# Varying a minibinder helix against a DOMON-like domain

The site posed a mixed chemical problem: a binder had to cover aromatic and aliphatic side chains while accommodating the lysines, carboxylates and backbone groups among them. The target was a DOMON-like domain-containing protein from Sphingomonadales, possibly a single domain of it.

Target sequence: MHTLVLHPDGKPGPITAVSASVEPTADGGTAEFRLHGEIGKIKVPEHAASMREDFLWKTTCFEIFWQPDGGDWYREFNLSPSSKWACYDFDDFRLNSRDGPVRAIEVACTHSANELVLRANISSELHDPAQVALNAIVEDLDGNIQFWALAFPDGKPEFHSVVCRKLRVERGA

Starting minibinder, 63 residues: MTKEEVLAFMIENDLTKFEGVEDLLEEYKEEHPDLTWYEEYKFERLYYRIIEENPELFKGFKI

Computed backbone of the complex, before any changes:
């Protein structure tokens, strides 16, 4: 588990700590995200059927950016507590966005008063070694947004920036 | 800004005249020149949520 940092320009909110991890698997990868704080004061999308849906980041949502070594292309996953998901491929920074290939994504999300845990099993071809970003977008009940990542570039929370990709992932490392 | 304010703006401005959220946001910025990146992000987020929540008002629009 890796500790995420809060972006300084967002509004403070009810979540006090965020951690995340990702592990490569033979079929793709597994991920875990944990929010710690007052979960009753954030927007948690209601559970629904697993399906691809765009613009999940409009509310509480988790993201994985996966850039295999040796190139500029990367894959973005958006993961909702609702079990809806998205996957996009880019040739370079925000360039030529298109739906990424996914055989399945299974999301399990549980929460208590003080913690939300999202676990995902991703069946999508992911090449390692890779540089990876892990992000959380958290909406509170007042509509304010917290942005969490491994690191941020200066200025706005540009999640597509390579500055955010601080995690090296390699099978067997 | 609130969801209600953005919804009212979207209704007033006939979305068929705009090529998506970025174009509409530029129109909004004419009346609100001091928007921060956070407020621009919030506008974009509310735009997509409003379309999703009000399909009868925005039926047939591309998002």
């Amino acid at each position: 588990m890796h500790t995420l940092v809060l972006h300084p320009d967002g509004k403070p909110g009810p979540i006090t700590a965020v951690s995340a991890s990702v592990e490569p698997t033979a079929d793709g990868g597994t991920a875990e995200f944990r929010l710690h704080g007052e979960i009753g004061k954030i927007k948690v999308p209601e559970h629904a059927a697993s399906m691809r849906e765009d613009f999940l980041w409009k509310t509480t949502c988790f993201e994985i950016f996966w850039q295999p070594d040796g190139g500029d292309w990367y894959r973005e996953f958006n993961l909702s507590p609702s079990s809806k998901w998205a996957c996009y491929d880019f040739d370079d920074f925000r360039l030529n966005s298109r739906d990424g290939p996914v055989r399945a994504i299974e999301v399990a999300c549980t929460h208590s008063a003080n913690e939300l845990v999202l676990r995902a099993n991703i069946s999508s071809e992911l090449h390692d070694p890779a540089q990876v970003a892990l992000n959380a977008i958290v909406e509170d009940l007042d509509g304010n947004i917290q942005f969490w990542a491994l690191a941020f570039p200066d200025g706005k929370p540009e999640f597509h920036s390579v500055v955010c990709r601080k995690l090296r992932v390699e099978r067997g490392a | 800004m609130t969801k209600e304010e953005v919804l009212a703006f979207m209704i007033e401005n006939d979305l068929t005249k705009f090529e998506g959220v970025e174009d509409l946001l530029e129109e909004y910025k004419e009346e609100h020149p001091d928007l921060t990146w956070y407020e621009e992000y919030k506008f974009e987020r509310l735009y997509y949520r409003i379309i999703e929540e009000n399909p009868e008002l925005f039926k047939g629009f591309k998002i």

All structures and binding outcomes were computed from models of the complex, not measured.

The starting binder used mainly its third helix. Its Trp37, Tyr38, Tyr41 and Tyr48 lay across a surface that included target Phe55, Trp57, Ile145 and Phe147, while its Arg45, Arg49 and Glu52 met charged partners. Each candidate was a mutation of the baseline, the best binder up to that point.

## 1. p.Arg45Asn

Binder Arg45, midway along the helix, formed a salt bridge with target Glu139, hydrogen-bonded to the backbone of Lys58 and Gly143, and lay against Lys58 and Ile145. With asparagine, predicted binding was weaker. The candidate could not be placed reliably, perhaps because a polar group branching so near the backbone suited this helical position poorly.

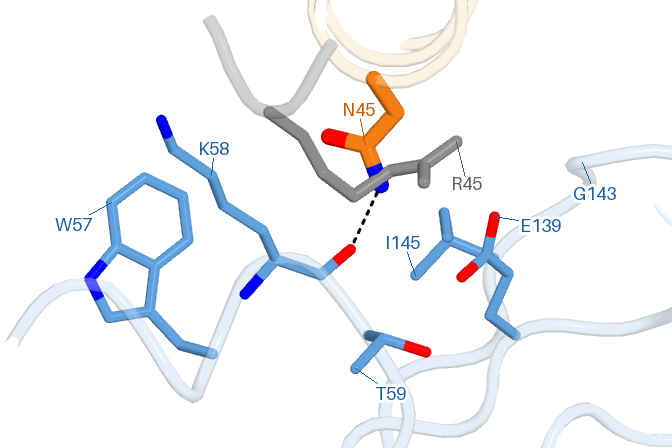
Binder p.Arg45Asn, with the old side chain gray, the new one orange, and target residues including Lys58, Glu139 and Ile145 blue. Here and below, any dashes link polar atoms that lie close in one sampled model; the text follows the consensus of the predictions, so the two can differ.

## 2. p.Arg49Lys

A turn further along, binder Arg49 hydrogen-bonded to target Thr59 and paired with Glu139. Lysine came out ahead in the prediction and entered the baseline. It kept the salt bridge, lost the hydrogen bond and settled against target Lys58. That packing may have outweighed its proximity to the positive charge of target Lys43.

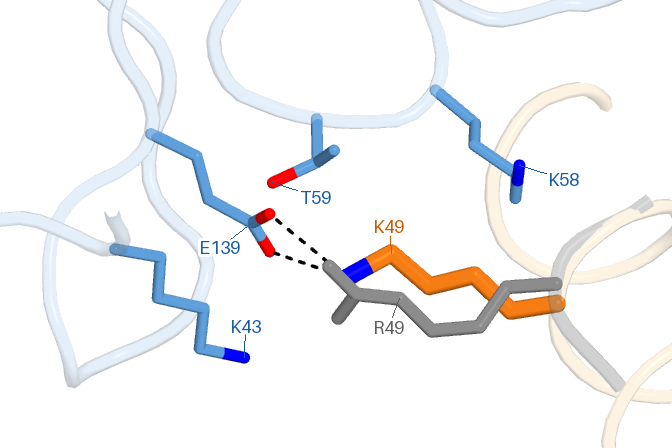
Binder p.Arg49Lys with target Lys43, Lys58, Thr59 and Glu139.

## 3. p.Arg45Asp

Binder Arg45 now touched target Trp57 as well as its earlier partners. Aspartate was expected to reduce affinity greatly, and no dependable binding arrangement emerged. A poor helix former, it probably also brought negative charge too near target Glu139.

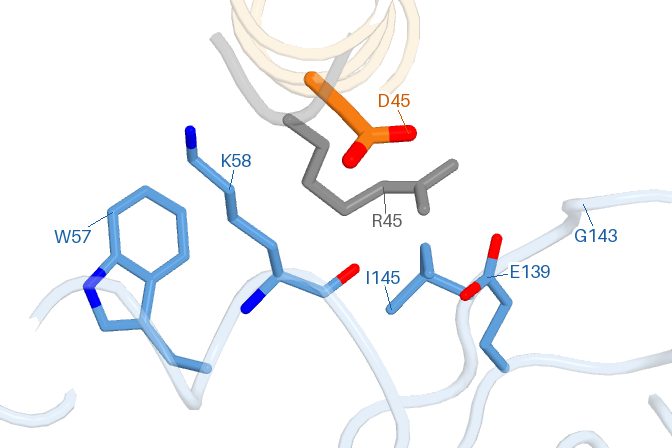
Binder p.Arg45Asp with target Trp57, Lys58, Glu139 and Ile145.

## 4. p.Trp37Phe

Early in the helix, binder Trp37 rested against target Asp9, Phe147, Lys156 and Pro157. Predicted affinity decreased with phenylalanine. The smaller ring reached only target Lys156 and Pro157, suggesting a cost in coverage. Binder Tyr38 also traded its hydrogen bond to the target Ile145 backbone for bonds to His7 and the Gly10 backbone, plus contact with Asp9.

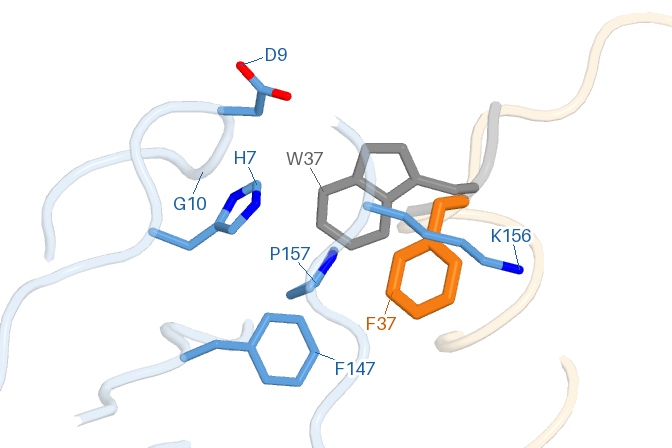
Binder p.Trp37Phe with target Asp9, Phe147, Lys156 and Pro157.

## 5. p.Glu52Arg

Binder Glu52, late in the helix, formed a salt bridge with target Lys58 while lying near the like-charged Glu53. The charge reversal was predicted to destabilize the complex severely. The binder's placement became uncertain, plausibly because attraction to target Lys58 had turned into repulsion.

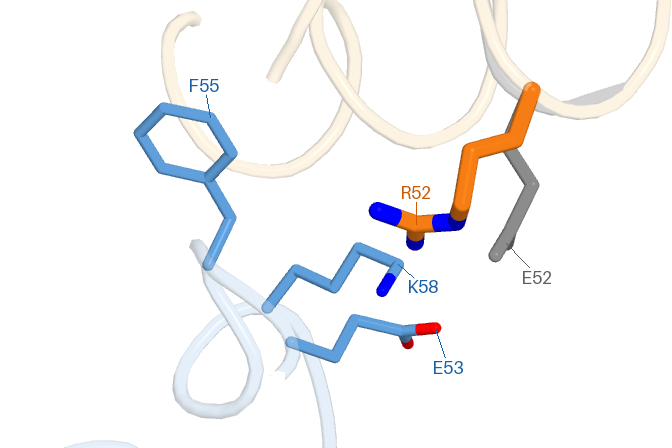
Binder p.Glu52Arg overlaid on the earlier design's pose, with target Glu53, Phe55 and Lys58.

## 6. p.Glu44Arg

Binder Glu44 leaned on target Trp57. Predicted binding was stronger with arginine, and the mutation was carried forward. Its partner was unchanged, so the contacts alone did not explain the gain. A cation may simply be a better neighbor than a carboxylate for an electron-rich indole ring.

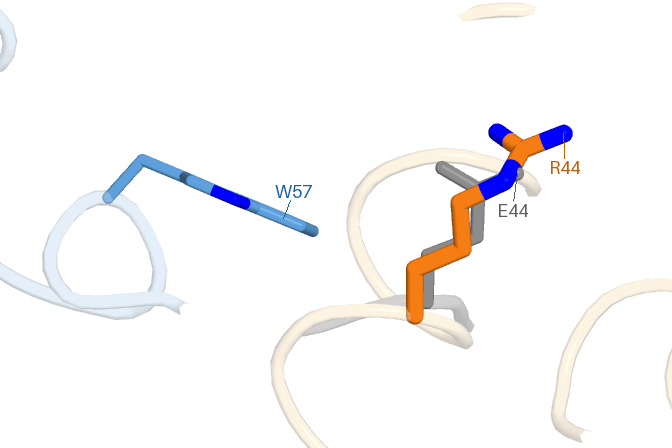
Binder p.Glu44Arg beside target Trp57.

## 7. p.Arg44Val

The binder's new Arg44 touched only target Trp57. Valine came out behind in the prediction, although it still reached that ring. Its short, β-branched side chain offers no cation and favors helices less, and either feature could have mattered.

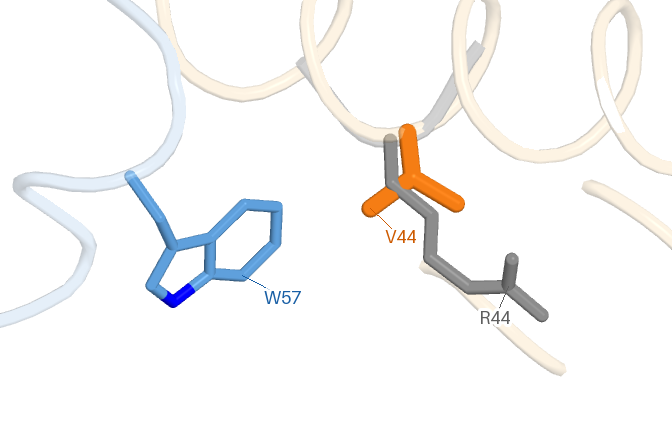
Binder p.Arg44Val beside target Trp57.

## 8. p.Trp37Phe

In the baseline carrying Arg44, binder Trp37 still contacted target Asp9, Phe147, Lys156 and Pro157. Phenylalanine was again expected to reduce affinity. This time it lost only target Asp9, and binder Tyr38 switched partners as in candidate 4. Reduced coverage or that rearrangement may have been responsible.

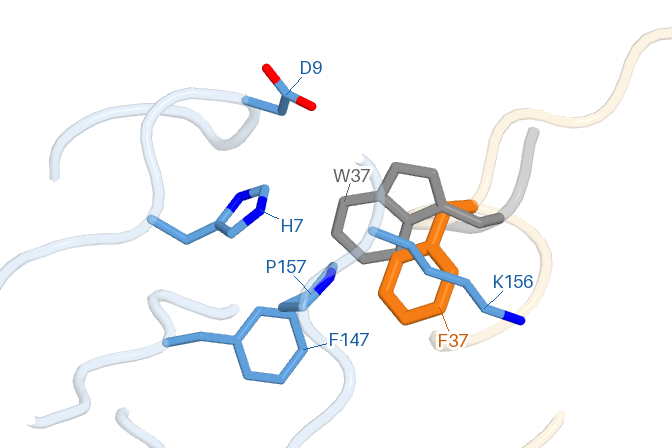
Binder p.Trp37Phe with target His7, Asp9, Phe147, Lys156 and Pro157.

## 9. p.Arg45Pro

Binder Arg45 spanned target Trp57 and Lys58 on one side and Glu139, Gly143 and Ile145 on the other. With proline, predicted affinity decreased sharply, and the model gave no trustworthy complex. Proline lacks the amide hydrogen needed within a helix and likely distorted the main binding element.

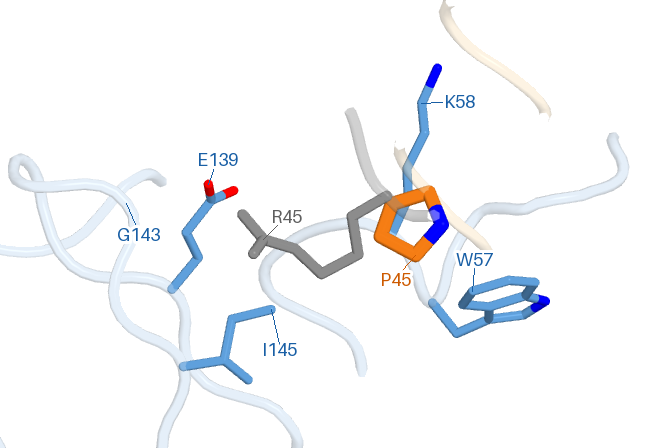
Binder p.Arg45Pro with target Trp57, Lys58, Glu139 and Ile145.

## 10. p.Tyr41Phe

Binder Tyr41 sat among target Trp57, Ile145 and Phe147 and hydrogen-bonded to the Trp57 backbone. Removing its hydroxyl left predicted binding essentially unchanged, and the baseline kept tyrosine. Phenylalanine lost the hydrogen bond but preserved the packing, so the ring appeared to do most of the work.

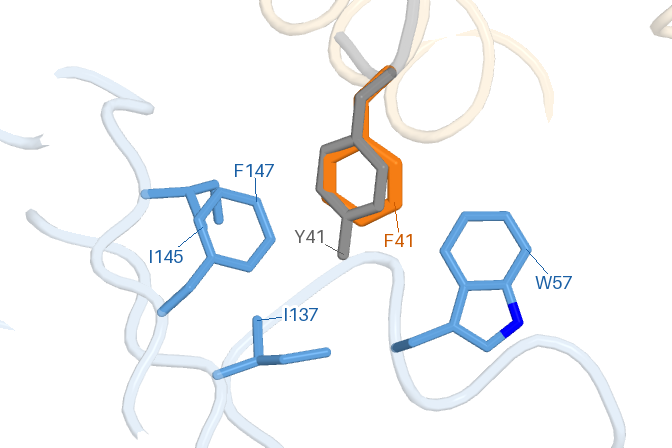
Binder p.Tyr41Phe with target Trp57, Ile137, Ile145 and Phe147.

## 11. p.Arg45Ala

Binder Arg45 still held its salt bridge to target Glu139, its backbone hydrogen bonds, and its packing with Trp57, Lys58 and Ile145. Alanine was predicted to stabilize the complex and joined the baseline.

It touched only target Lys58, but its neighbors gained contacts. Binder Tyr38 now pressed against target Lys11 and Ile145, and binder Lys42 hydrogen-bonded to the target Gly143 backbone. A small, helix-favoring residue may have let the helix seat better. Arginine's extensive contacts had evidently been dispensable in the model.

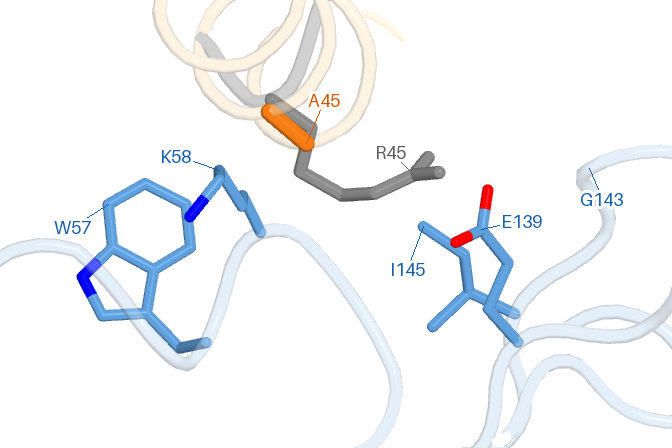
Binder p.Arg45Ala with target Lys58, Glu139, Gly143 and Ile145.

## 12. p.Lys49Trp

Binder Lys49 paired with target Glu139 and lay along Lys58, near Lys43. Tryptophan came out level in the prediction and was not adopted. It contacted target Lys58 and Thr59 and hydrogen-bonded to the Lys58 backbone. These interactions perhaps offset the loss of the salt bridge and of packing by binder Tyr38 on target Lys11 and binder Tyr48 on target Lys58.

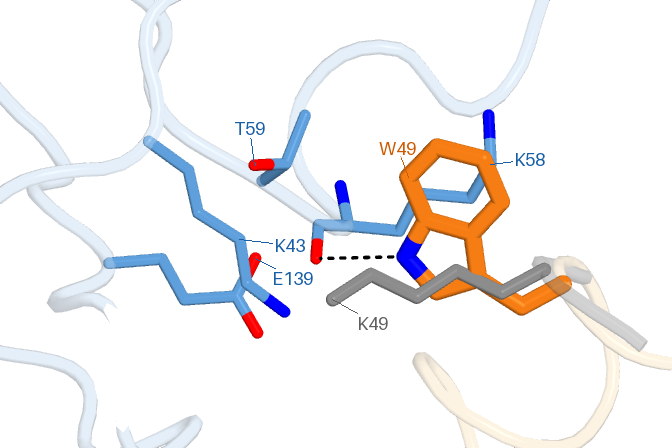
Binder p.Lys49Trp with target Lys43, Lys58, Thr59 and Glu139.

## 13. p.Trp37Gln

In this baseline, binder Trp37 covered target His7, Asp9, Phe147, Lys156 and Pro157. Predicted binding was far weaker with glutamine, and the binder found no well-defined position. A flexible amide probably could not replace a broad aromatic face.

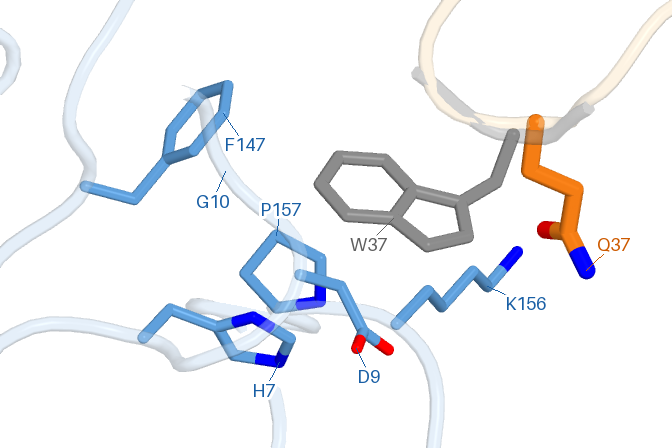
Binder p.Trp37Gln overlaid on the earlier design's pose, with target His7, Phe147, Lys156 and Pro157.

## 14. p.Arg44Trp

Binder Arg44 remained against target Trp57. Tryptophan came out far behind in the prediction. It kept that contact, while binder Tyr38 and Tyr48 lost target Lys11 and Lys58, respectively. Candidate 12 had tolerated the same losses, so rigid bulk or the missing charge seemed a likelier cause.

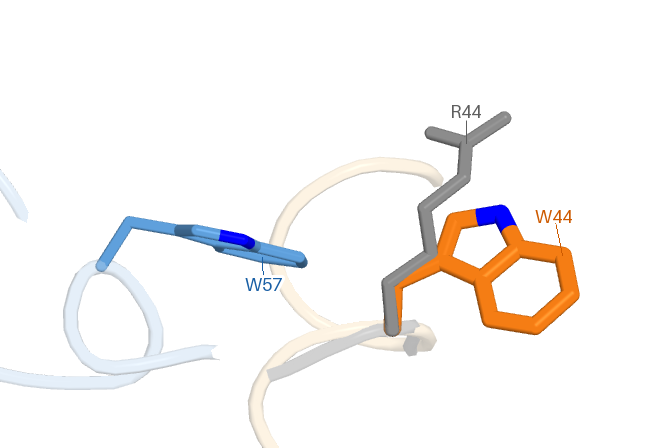
Binder p.Arg44Trp beside target Trp57.

## 15. p.Ala45His

The methyl group of binder Ala45 touched target Lys58. Histidine was predicted to destabilize the complex greatly. No reliable pose was available to inspect, but a rigid ring close to the backbone may have crowded a space through which slender arginine could extend.

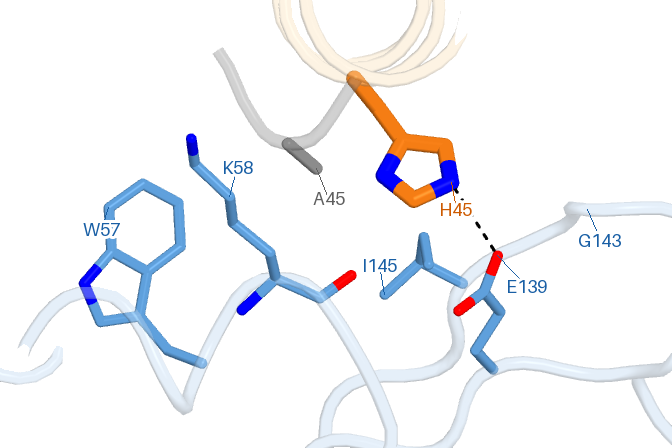
Binder p.Ala45His with target Trp57, Lys58, Glu139 and Ile145.

## 16. p.Trp37Phe

This mutation was next applied to the Ala45 baseline, where binder Trp37 met target His7, Asp9, Phe147, Lys156 and Pro157. Predicted affinity held about steady, and tryptophan stayed. Phenylalanine lost target His7 and Asp9, binder Tyr38 switched partners again and left target Lys11, and binder Tyr48 left target Lys58. The contacts did not explain the tolerance, which suggested that the smaller ring's cost depended on binder position 45.

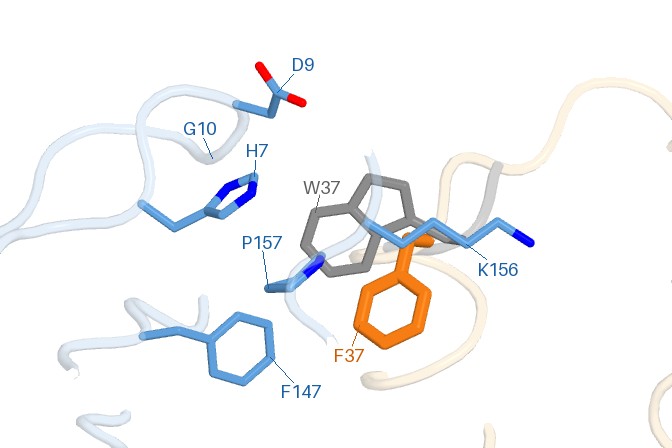
Binder p.Trp37Phe with target His7, Asp9, Phe147, Lys156 and Pro157.

## 17. p.Tyr38Met

Binder Tyr38 contacted target Gly10, Lys11, Ile145 and Phe147 and hydrogen-bonded to the Ile145 backbone. Methionine made no appreciable difference to predicted binding and was not retained. It touched only target Phe147, and binder Lys42 lost its bond to target Gly143. A new hydrogen bond from binder Trp37 to target Asp9 may have compensated.

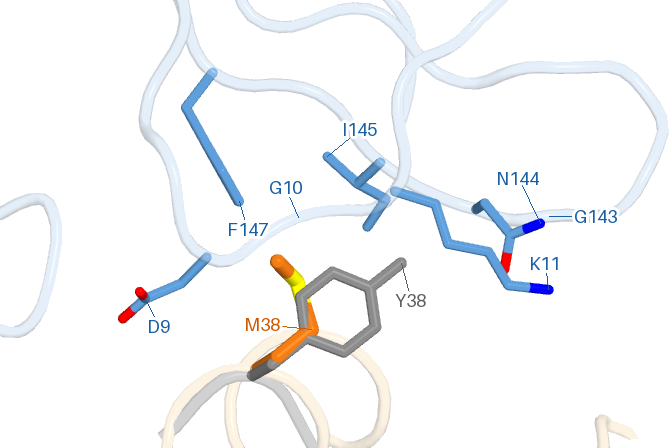
Binder p.Tyr38Met with target Gly10, Lys11, Ile145 and Phe147.

## 18. p.Tyr41Phe

With Ala45 in place, binder Tyr41 still bonded to the target Trp57 backbone and nestled among Trp57, Ile145 and Phe147. Expected affinity was again about the same with phenylalanine, leaving the baseline unchanged. The ring contacts survived, though binder Tyr48 lost target Lys58, and the hydroxyl once more appeared optional.

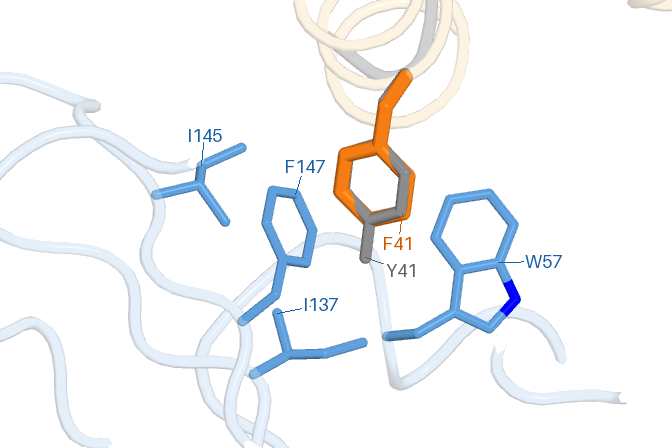
Binder p.Tyr41Phe among target Trp57, Ile137, Ile145 and Phe147.

## 19. p.Ala45Tyr

Binder Ala45 had target Lys58 as its sole partner. Tyrosine was expected to reduce affinity drastically, and the docking became unreliable. As with histidine, the ring probably did not fit between the helix and the target.

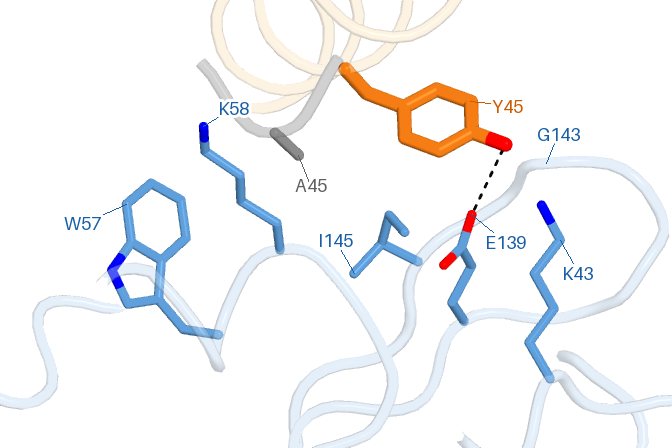
Binder p.Ala45Tyr with target Lys43, Trp57, Lys58, Glu139 and Ile145.

## The resulting design and what the predictions favored

The best design was p.Glu44Arg + p.Arg45Ala + p.Arg49Lys. Its predicted binding was far stronger than that of the start, and its interface was modelled with confidence.

Final sequence: MTKEEVLAFMIENDLTKFEGVEDLLEEYKEEHPDLTWYEEYKFRALYYKIIEENPELFKGFKI

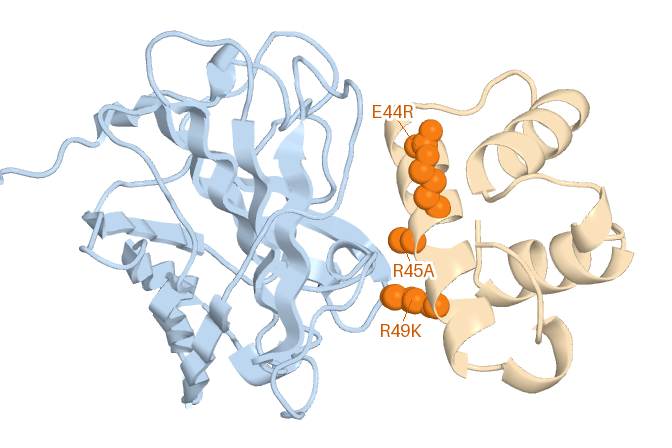
The whole final complex, with the target pale blue, the binder pale orange and the side chains that differ from the start as orange spheres.

The predictions favored a helix with an aromatic face. Binder position 37 was best served by tryptophan against target Phe147, Lys156 and Pro157, with phenylalanine matching it only in the Ala45 background. Position 41 covered target Trp57, Ile145 and Phe147 about equally well with or without a hydroxyl, and position 38 accepted tyrosine or methionine. Binder Tyr48 and Ile63 touched target Phe55, and binder Lys42 bonded to target Gly143, but none was varied.

Around that face, the models preferred arginine at binder position 44, beside target Trp57, and small, helix-favoring alanine at 45. At 49, lysine and tryptophan fared alike, and both lay against target Lys58, which also paired with binder Glu52. The predictions argued against rings, proline, aspartate or asparagine at binder position 45, glutamine at 37, glutamate, valine or tryptophan at 44, and charge reversal at 52.